The target is a DUF11 domain-containing protein from Chloroflexota, and the sequence shown may be one domain of it. Its binding site is a largely polar surface of strands and adjoining loops, with glutamines across the middle and several acidic side chains around them.

Target sequence: MPDNKTITDPVAEIAERALRKTSVLNLAGWDGSDQRYVFVAPYDCNIDQVQIVSDTGVAASDTNYYAFQVQNLTQAEALLASAKTTESTGGTAITADVAYTLDPDQNAVVDDGDVIELQVTETGVATDLTSAEILVVVEYT

The starting design is a helical minibinder of 83 residues: DKNIKRMQNMVNQLKVYLEQFKKAKSEGKKSSIRIFAKWLMRLFMQFAELVEEEPEESPAKELAEEFFKLWDEFMELYKEIMN

The two are predicted to dock like this:
Amino acid sequence: MPDNKTITDPVAEIAERALRKTSVLNLAGWDGSDQRYVFVAPYDCNIDQVQIVSDTGVAASDTNYYAFQVQNLTQAEALLASAKTTESTGGTAITADVAYTLDPDQNAVVDDGDVIELQVTETGVATDLTSAEILVVVEYT
Amino acid sequence: DKNIKRMQNMVNQLKVYLEQFKKAKSEGKKSSIRIFAKWLMRLFMQFAELVEEEPEESPAKELAEEFFKLWDEFMELYKEIMN
């Protein structure tokens, strides 16, 4: 990536925002560890962000938590160097109706046709989300 | 080589999933046992397809040897649950 000088060019910044797209899915919730397909890349692109919205919160807990990974299933690559968790220490609670953001920090460039999966792992007995309304938004360029 | 990178990624993921499976098994976490076993089995099928496409020489040969050694370890642990 070029340094901040390239990103601060006003014309380049406007062009980047114009190219940003989203893919939006309502998904079945889960209880425990599970997986959900969230995106099929329509062309070679960069996954900028993945957001989860749940109408049911998940309190922060070091004992009972979810960990979320974004997996490029096709390439067998994780997009998060470390899974994002709902731990109290180092993690973040899911607040009902508030976007819970997963920010790819590796392998974010994906190939046309790559299948992207949200992977959920449970430690302890985390909040049952089976009946939750779950929205996932994949932002890409 | 793109297939070699994928094979290396799959070996690395197998190691991660195997450790997660062992932890899930020791803690009796049913959903985690199920999902990690599913991911491991899916990974096996993907890896087997790539192995068929590559010549039996380094680095693919070494990656396959490592993968199937780890897979055998998983299968031994999985059989304990099935029995």
């Amino acid at each position: 990536m070029p340094d901040n000088k390239t990103i601060t060019d006003p014309v380049a910044e406007i062009a980047e925002r114009a190219l940003r797209k989203t893919s939006v899915l309502n998904l079945a919730g889960w209880d425990g560890s599970d997986q959900r397909y969230v995106f099929v890349a329509p062309y070679d692109c960069n996954i900028d962000q993945v957001q989860i919205v749940s109408d049911t919160g998940v309190a922060a807990s070091d004992t009972n938590y979810y960990a979320f990974q974004v997996q490029n299933l096709t390439q067998a690559e994780a997009l998060l160097a470390s899974a994002k968790t709902t731990e109290s220490t180092g993690g973040t609670a899911i607040t009902a109706d508030v976007a819970y953001t997963l920010d790819p920090d590796q392998n974010a460039v994906v190939d046309d046709g790559d299948v992207i999966e949200l992977q959920v792992t449970e430690t302890g007995v985390a909040t049952d989300l089976t009946s939750a309304e779950i929205l996932v938004v994949v932002e890409y360029t | 080589d793109k297939n070699i990178k994928r094979m290396q990624n799959m070996v690395n993921q197998l190691k991660v999933y195997l450790e997660q499976f062992k932890k899930a098994k020791s803690e009796g976490k049913k959903s985690s046992i199920r999902i990690f076993a599913k991911w491991l089995m899916r990974l096996f099928m993907q890896f087997a397809e790539l192995v068929e496409e590559e010549p039996e020489e380094s680095p693919a040969k070494e990656l396959a040897e490592e993968f199937f050694k780890l897979w055998d370890e998983f299968m031994e642990l999985y059989k304990e649950i099935m029995n």

On the binder's first helix, R6, Q13 and Y17 hydrogen-bond to target Q75, Q71 and Q119, respectively. K29, in the following loop, pairs with target E122. On the second helix, W39 lies against target Q35 and Q119, and R42 pairs with target E117. Every structure and every effect on binding described here comes from computational prediction rather than laboratory measurement. Each candidate is made from the working design, the best binder so far, and compared with it. Residues belong to the binder unless marked as the target's.

## Candidate 1

Predicted binding after R6→A/Q13→D/Y17→E is greatly reduced. These mutations replace the first-helix partners of target Q75, Q71 and Q119, and the binder can no longer be placed with confidence. Losing those hydrogen bonds while bringing negative charge toward an acidic surface is a plausible cause.

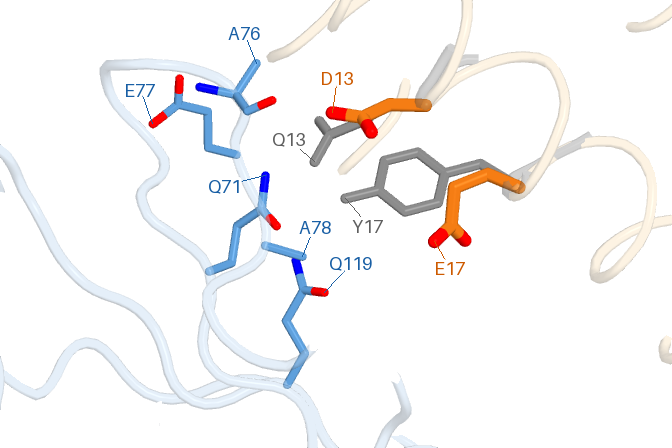
Q13→D and Y17→E, overlaid on the earlier pose near target Q71, E77 and Q119, with old side chains gray, new ones orange and target residues blue. In every panel, a dashed line is a polar contact in that particular model; the text counts only contacts that most of the models share.

## Candidate 2

If S31→K/E49→K is made, the binder is predicted to bind better. Early in the second helix, S31 hydrogen-bonds to the backbone of target S33; the longer lysine reaches the backbone of target D31 and forms a salt bridge with target D34. Elsewhere, K23 gains a hydrogen bond to target T123, while K5 and N9 lose contacts. Position 49 has no steady partner either way, so K31 seems the likelier contributor, although overall charge may matter too. Both mutations enter the working design.

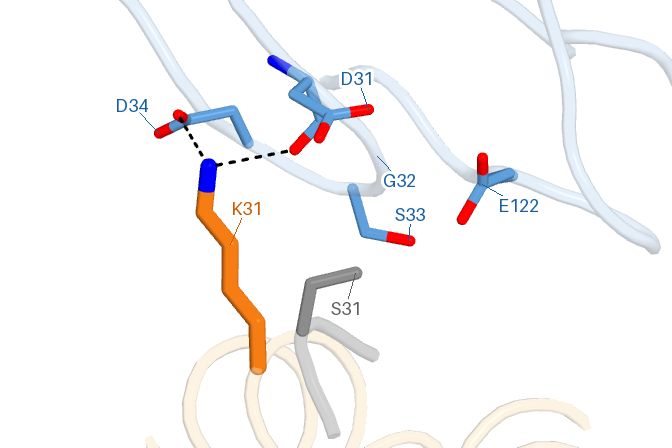
S31→K beside target D31, S33 and D34.

## Candidate 3

In the model, R6→Q/Q13→S/K31→M appears to compromise binding severely. No reliable complex emerges. Methionine cannot keep the lysine's salt bridge to target D34, and the shorter side chains at 6 and 13 may fall short of target Q75 and Q71.

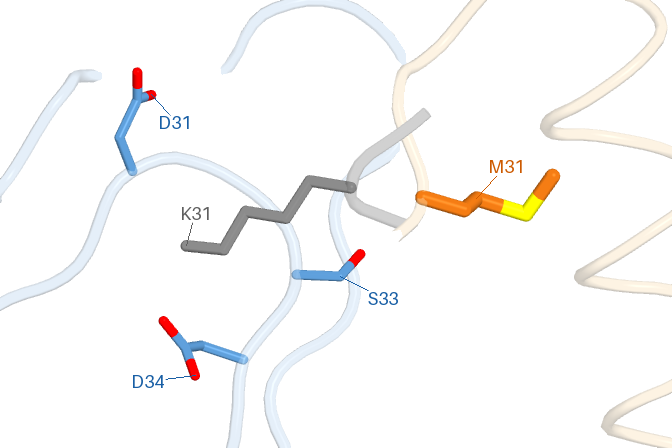
K31→M, overlaid on the earlier pose beside target D31, S33 and D34.

## Candidate 4

The E27→A/I35→L/Q46→V variant is predicted to leave the binder about as able to bind. E27 only grazes target G124, so alanine gives up little. On the second helix, L35 fits more closely against target S33, D34 and Q35, and V46 trades a hydrogen bond to the backbone of target L73 for contact with target A76. K23 loses its hold on target T123, so gains and losses may cancel. The working design stays as it is.

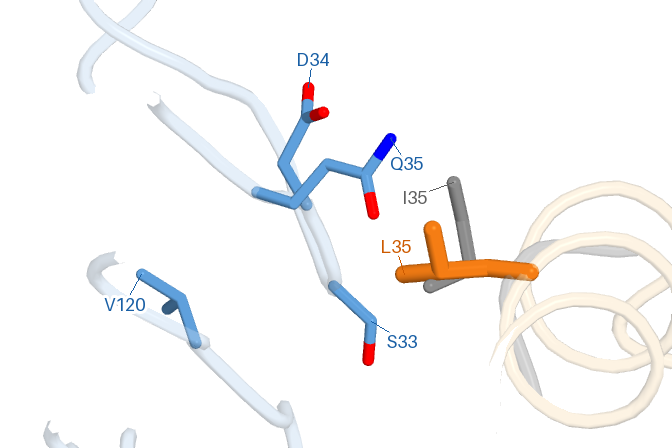
I35→L beside target S33, D34 and Q35.

## Candidate 5

For R6→D/K23→Y, we would expect binding to be far weaker than the working design's. R6 and K23, toward opposite ends of the first helix, hydrogen-bond to the backbone of target Q75 and to target T123. With both replaced, the binder's position is uncertain. Removing two positive charges and adding a negative one probably suits this acidic site poorly.

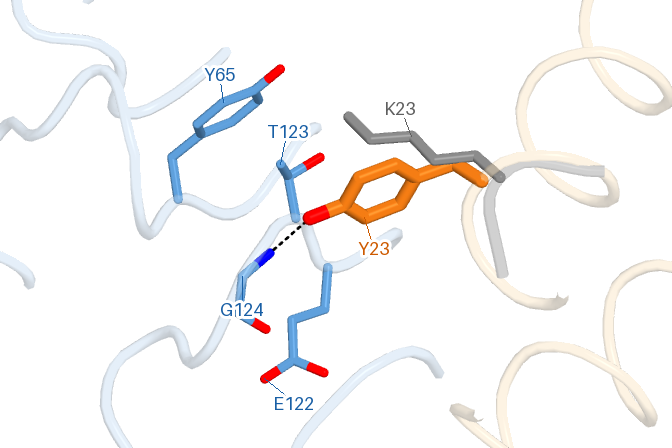
K23→Y near target Y65, E122 and T123.

## Candidate 6

Computed binding after R6→K/Q20→E/K31→R is sharply reduced, with no dependable pose. Positions 6 and 31 stay positive, but lysine and arginine differ in reach and hydrogen-bond geometry, which may matter at target Q75 and D34. Alternatively, the new acid at 20, where glutamine brushes target T121, may be responsible.

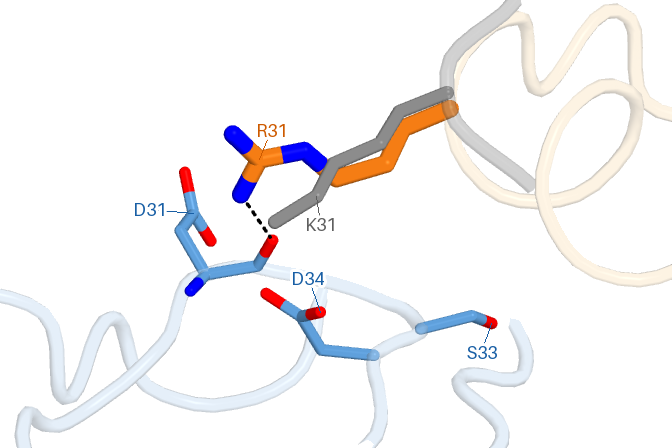
K31→R beside target D31, S33 and D34.

## Candidate 7

If I35→S/W39→R/R42→Q is made, the binder is expected to bind far worse. The second helix gives up the indole that rests on target Q119 and hydrogen-bonds to target Q35, along with the arginine that lies against target L73 and pairs with target E117. The light contacts of I35 are also at stake. No convincing arrangement results, perhaps because so much packing surface goes at once.

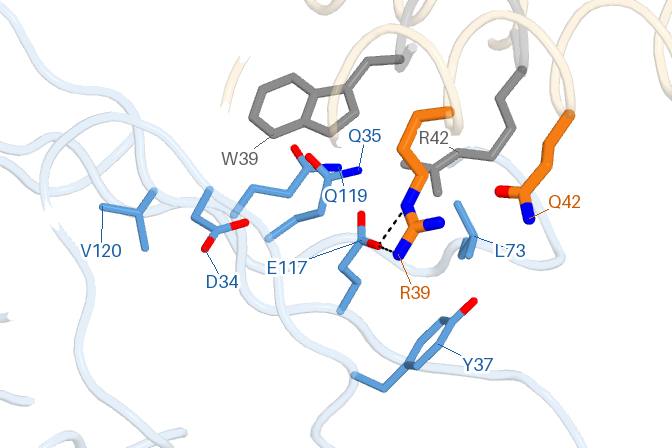
W39→R and R42→Q near target Q35, L73, E117 and Q119.

## Candidate 8

Y17→N/K29→G/K31→R appears, by prediction, to weaken binding greatly, and leaves the complex poorly defined. Glycine cannot replace the salt bridge from loop residue K29 to target E122, and asparagine may be too short to reach target Q119 as tyrosine does. Arginine at 31 again arrives with other mutations, so its own effect is unknown.

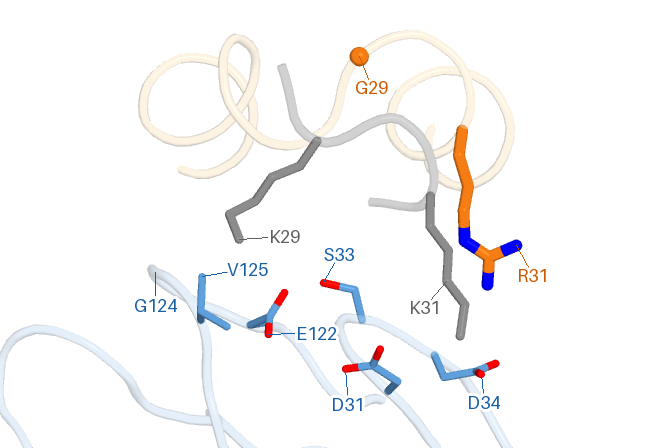
K31→R and K29→G, overlaid on the earlier pose near target D31, D34, E122 and G124.

## Candidate 9

The M10→A/Q20→L/Q46→V variant is predicted to leave the binder better able to bind. A10 gives up methionine's contact with target A76, while V46 takes up that residue from the second helix, forgoing the hydrogen bond to the backbone of target L73. L20 settles against target T121, and R6 and Y17 gain hydrogen bonds to target Q75 and Q71. Since V46 also appears in the neutral candidate 4, the benefit probably depends on its companions. All three mutations are carried forward.

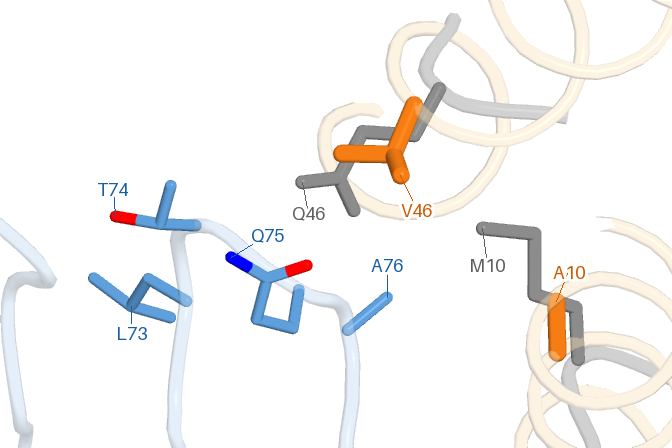
Q46→V and M10→A beside target L73 through A76.

## Candidate 10

For K2→Y/S32→L/K38→S, we would expect much weaker binding than the working design's. The original residues supply a salt bridge to target D111, a hydrogen bond to target S33 and packing against target Q35, respectively. The variant has no trustworthy pose. Leucine lacks serine's hydroxyl and may crowd the target loop, but any of the three mutations could contribute.

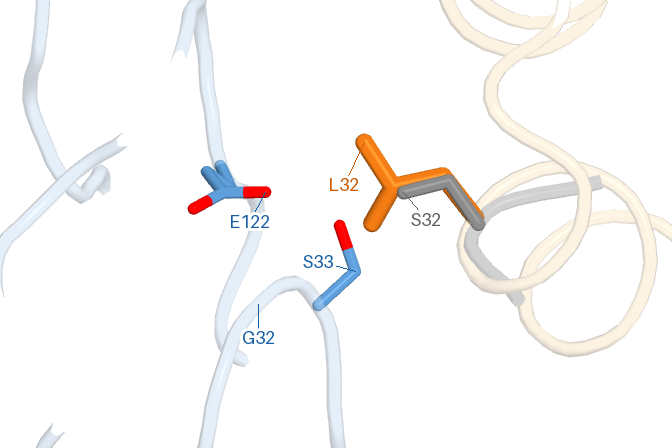
S32→L, overlaid on the earlier pose near target G32, S33 and E122.

## Candidate 11

Modelled binding after Q13→D/I35→L is greatly reduced, and the binder finds no clear placement. L35 is tolerated in candidate 4, so suspicion falls on position 13. Aspartate is shorter than glutamine and lacks its amide donor, so it may lose the hydrogen bond to target Q71 while repelling nearby target E77.

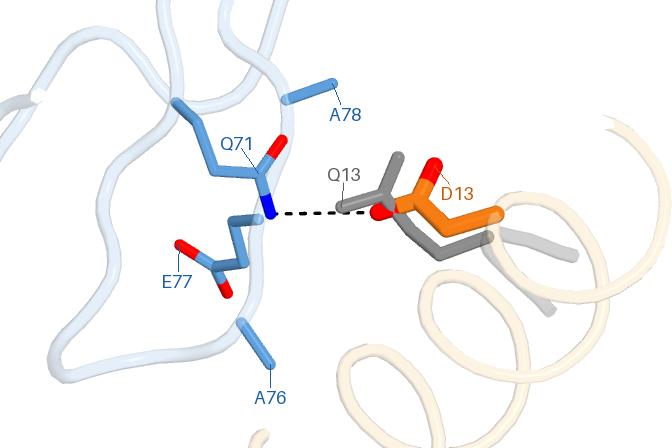
Q13→D near target Q71, A76 and E77.

## Candidate 12

If K29→S/R42→F is made, the binder is predicted to bind much worse. Neither replacement can form the original salt bridges, to target E122 and E117, and no reliable complex is found. Phenylalanine could in principle cover target L73 as arginine does, which suggests that nonpolar contact alone cannot make up for the two charge pairs.

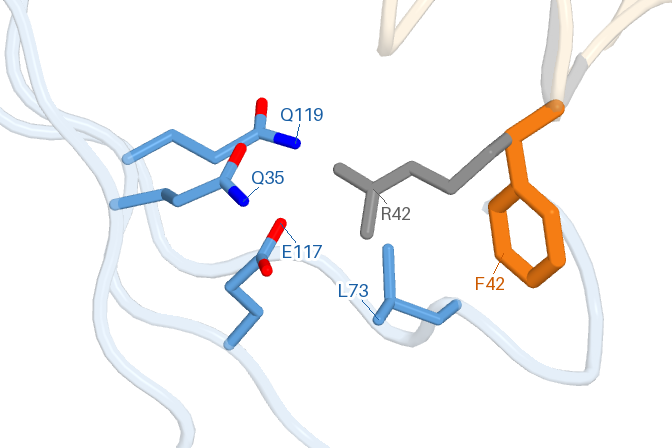
R42→F, overlaid on the earlier pose near target L73, E117 and Q119.

## Candidate 13

In the model, N9→K/Q13→H appears to compromise binding severely. Yet the local contacts look favorable: K9 turns a glancing contact with target E77 into a salt bridge, and H13 keeps the hydrogen bond to target Q71 while adding one to the backbone of target A76. R6, however, loses its hydrogen bond and packing with target Q75. That loss may matter, though the contacts do not readily explain so large a drop.

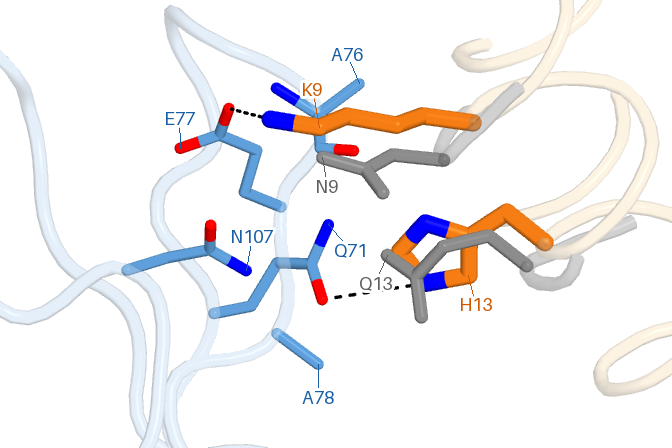
Q13→H and N9→K near target Q71, A76 and E77.

## Candidate 14

The K5→L/K38→E variant is predicted to leave the binder far less able to bind. L5 loses a marginal contact with target N107, and E38 only skims target Q35, where lysine lay snugly. R6 gains a salt bridge to target E77, but Q13 loses target Q71 and L20 loses target T121. The interface seems to shift, possibly in response to the reduced positive charge.

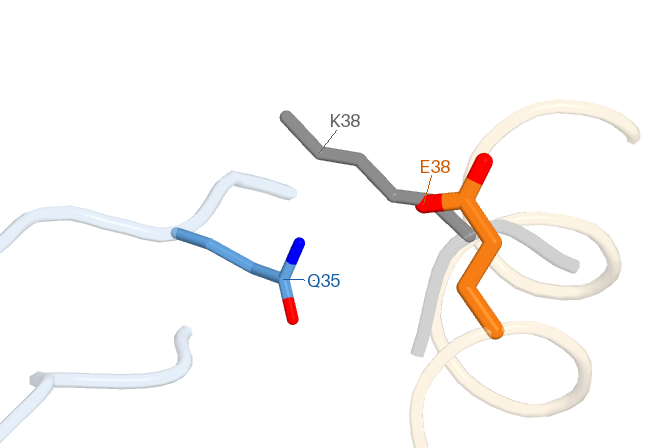
K38→E beside target Q35.

## Candidate 15

For K2→D/N9→D/V46→S, expected binding is far weaker than the working design's, with no well-defined pose. Aspartate at 2 replaces the partner of target D111, and aspartate at 9 would sit near target E77, so repulsion is plausible at both. Serine also offers target A76 less nonpolar surface than valine does.

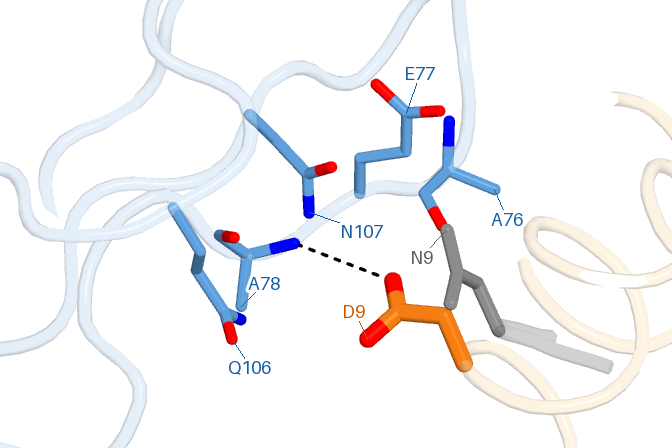
N9→D near target A76, E77 and N107.

## Candidate 16

Predicted binding after R6→Y/F36→M/V46→D falls steeply. In the working design, R6 hydrogen-bonds to target Q75 and the backbone of target T74, F36 rests on target S33 and T121, and V46 covers target A76. The variant cannot be placed reliably. Losing the guanidinium and the phenyl ring, or pressing a carboxylate against alanine, could each be costly.

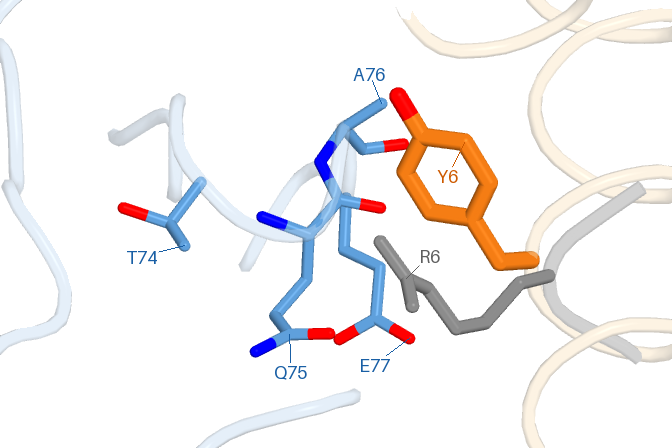
R6→Y, overlaid on the earlier pose beside target T74 through E77.

## Candidate 17

If L20→Q/K22→E/V46→Y is made, the binder is predicted to bind better. Y46 keeps valine's contact with target A76 and extends to target T74, lying against it and hydrogen-bonding to its backbone. N9 regains hydrogen bonds to target E77 and the backbone of target Q75, though Y17 loses its bond to target Q71. The restored Q20 hardly reaches target T121, and position 22 has no steady partner, so tyrosine is the likeliest contributor, although it is not tested alone. This becomes the working design.

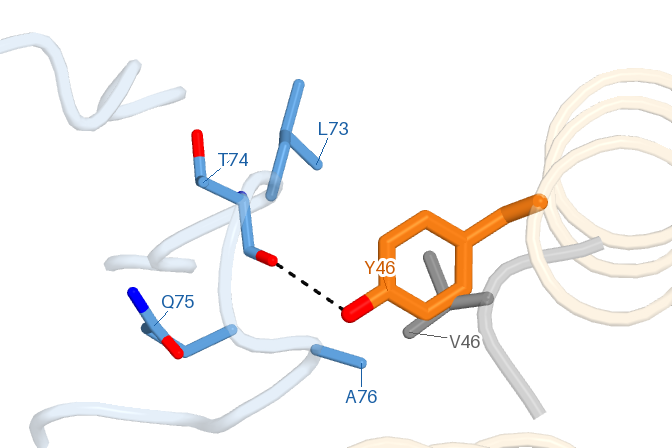
V46→Y beside target L73 through A76.

## Candidate 18

R6→K/Y46→W appears, in the prediction, to weaken binding greatly. W46 retains the hydrogen bond to the backbone of target T74 and the contact with target A76, but its other packing moves from target T74 to Q75. K6 scarcely reaches target Q75, and N9 and Q13 both lose contact with target A76. The shorter cation, the larger ring or both may loosen the first helix's fit. Neither mutation is kept.

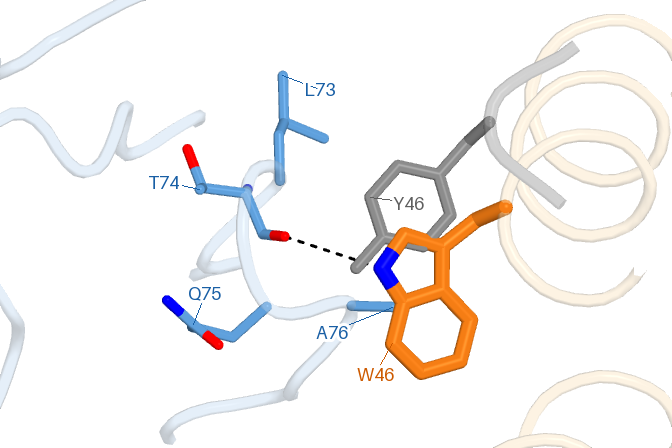
Y46→W beside target T74, Q75 and A76.

## What the target wants

The best design is candidate 17, which carries M10→A/K22→E/S31→K/Q46→Y/E49→K relative to the start. It is predicted to bind far better than the starting design, through a confidently modelled interface.

Final sequence: DKNIKRMQNAVNQLKVYLEQFEKAKSEGKKKSIRIFAKWLMRLFMYFAKLVEEEPEESPAKELAEEFFKLWDEFMELYKEIMN

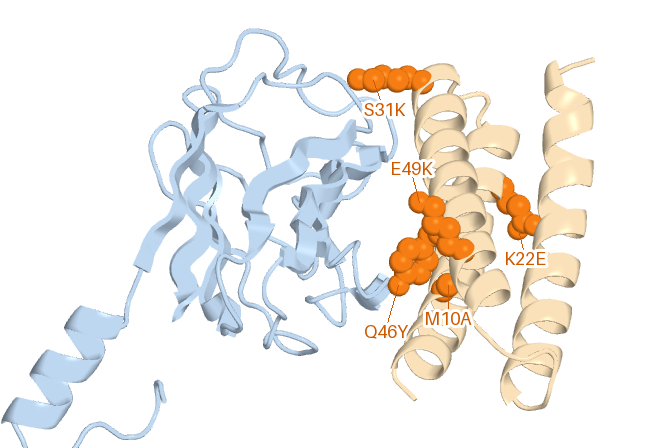
The final complex, with the target pale blue, the binder pale orange and side chains that differ from the start as orange spheres.

The predictions favor a binder that meets the target's acids with well-placed positive side chains: K29 at target E122, K31 at target D34 and R42 at target E117. Along the first helix they favor hydrogen-bonding groups of the appropriate reach, with R6 and N9 at target Q75 through E77, Q13 at target Q71, Y17 at target Q119 and K23 at target T123. On the second helix, the favored design keeps a small hydroxyl at 32, an aliphatic residue at 35 and aromatic rings at 36 and 39. Position 46 accommodates valine against target A76, while the best design has tyrosine, which adds a backbone hydrogen bond.

The predictions disfavor new acids on the binding face and the removal of salt-bridging side chains. They also counsel caution with conservative swaps and extra charge pairs: every candidate that replaces R6 or Q13 fares far worse, even with lysine at 6 or a new salt bridge beside 13. Because the mutations always come in groups, these preferences for individual positions remain inferences.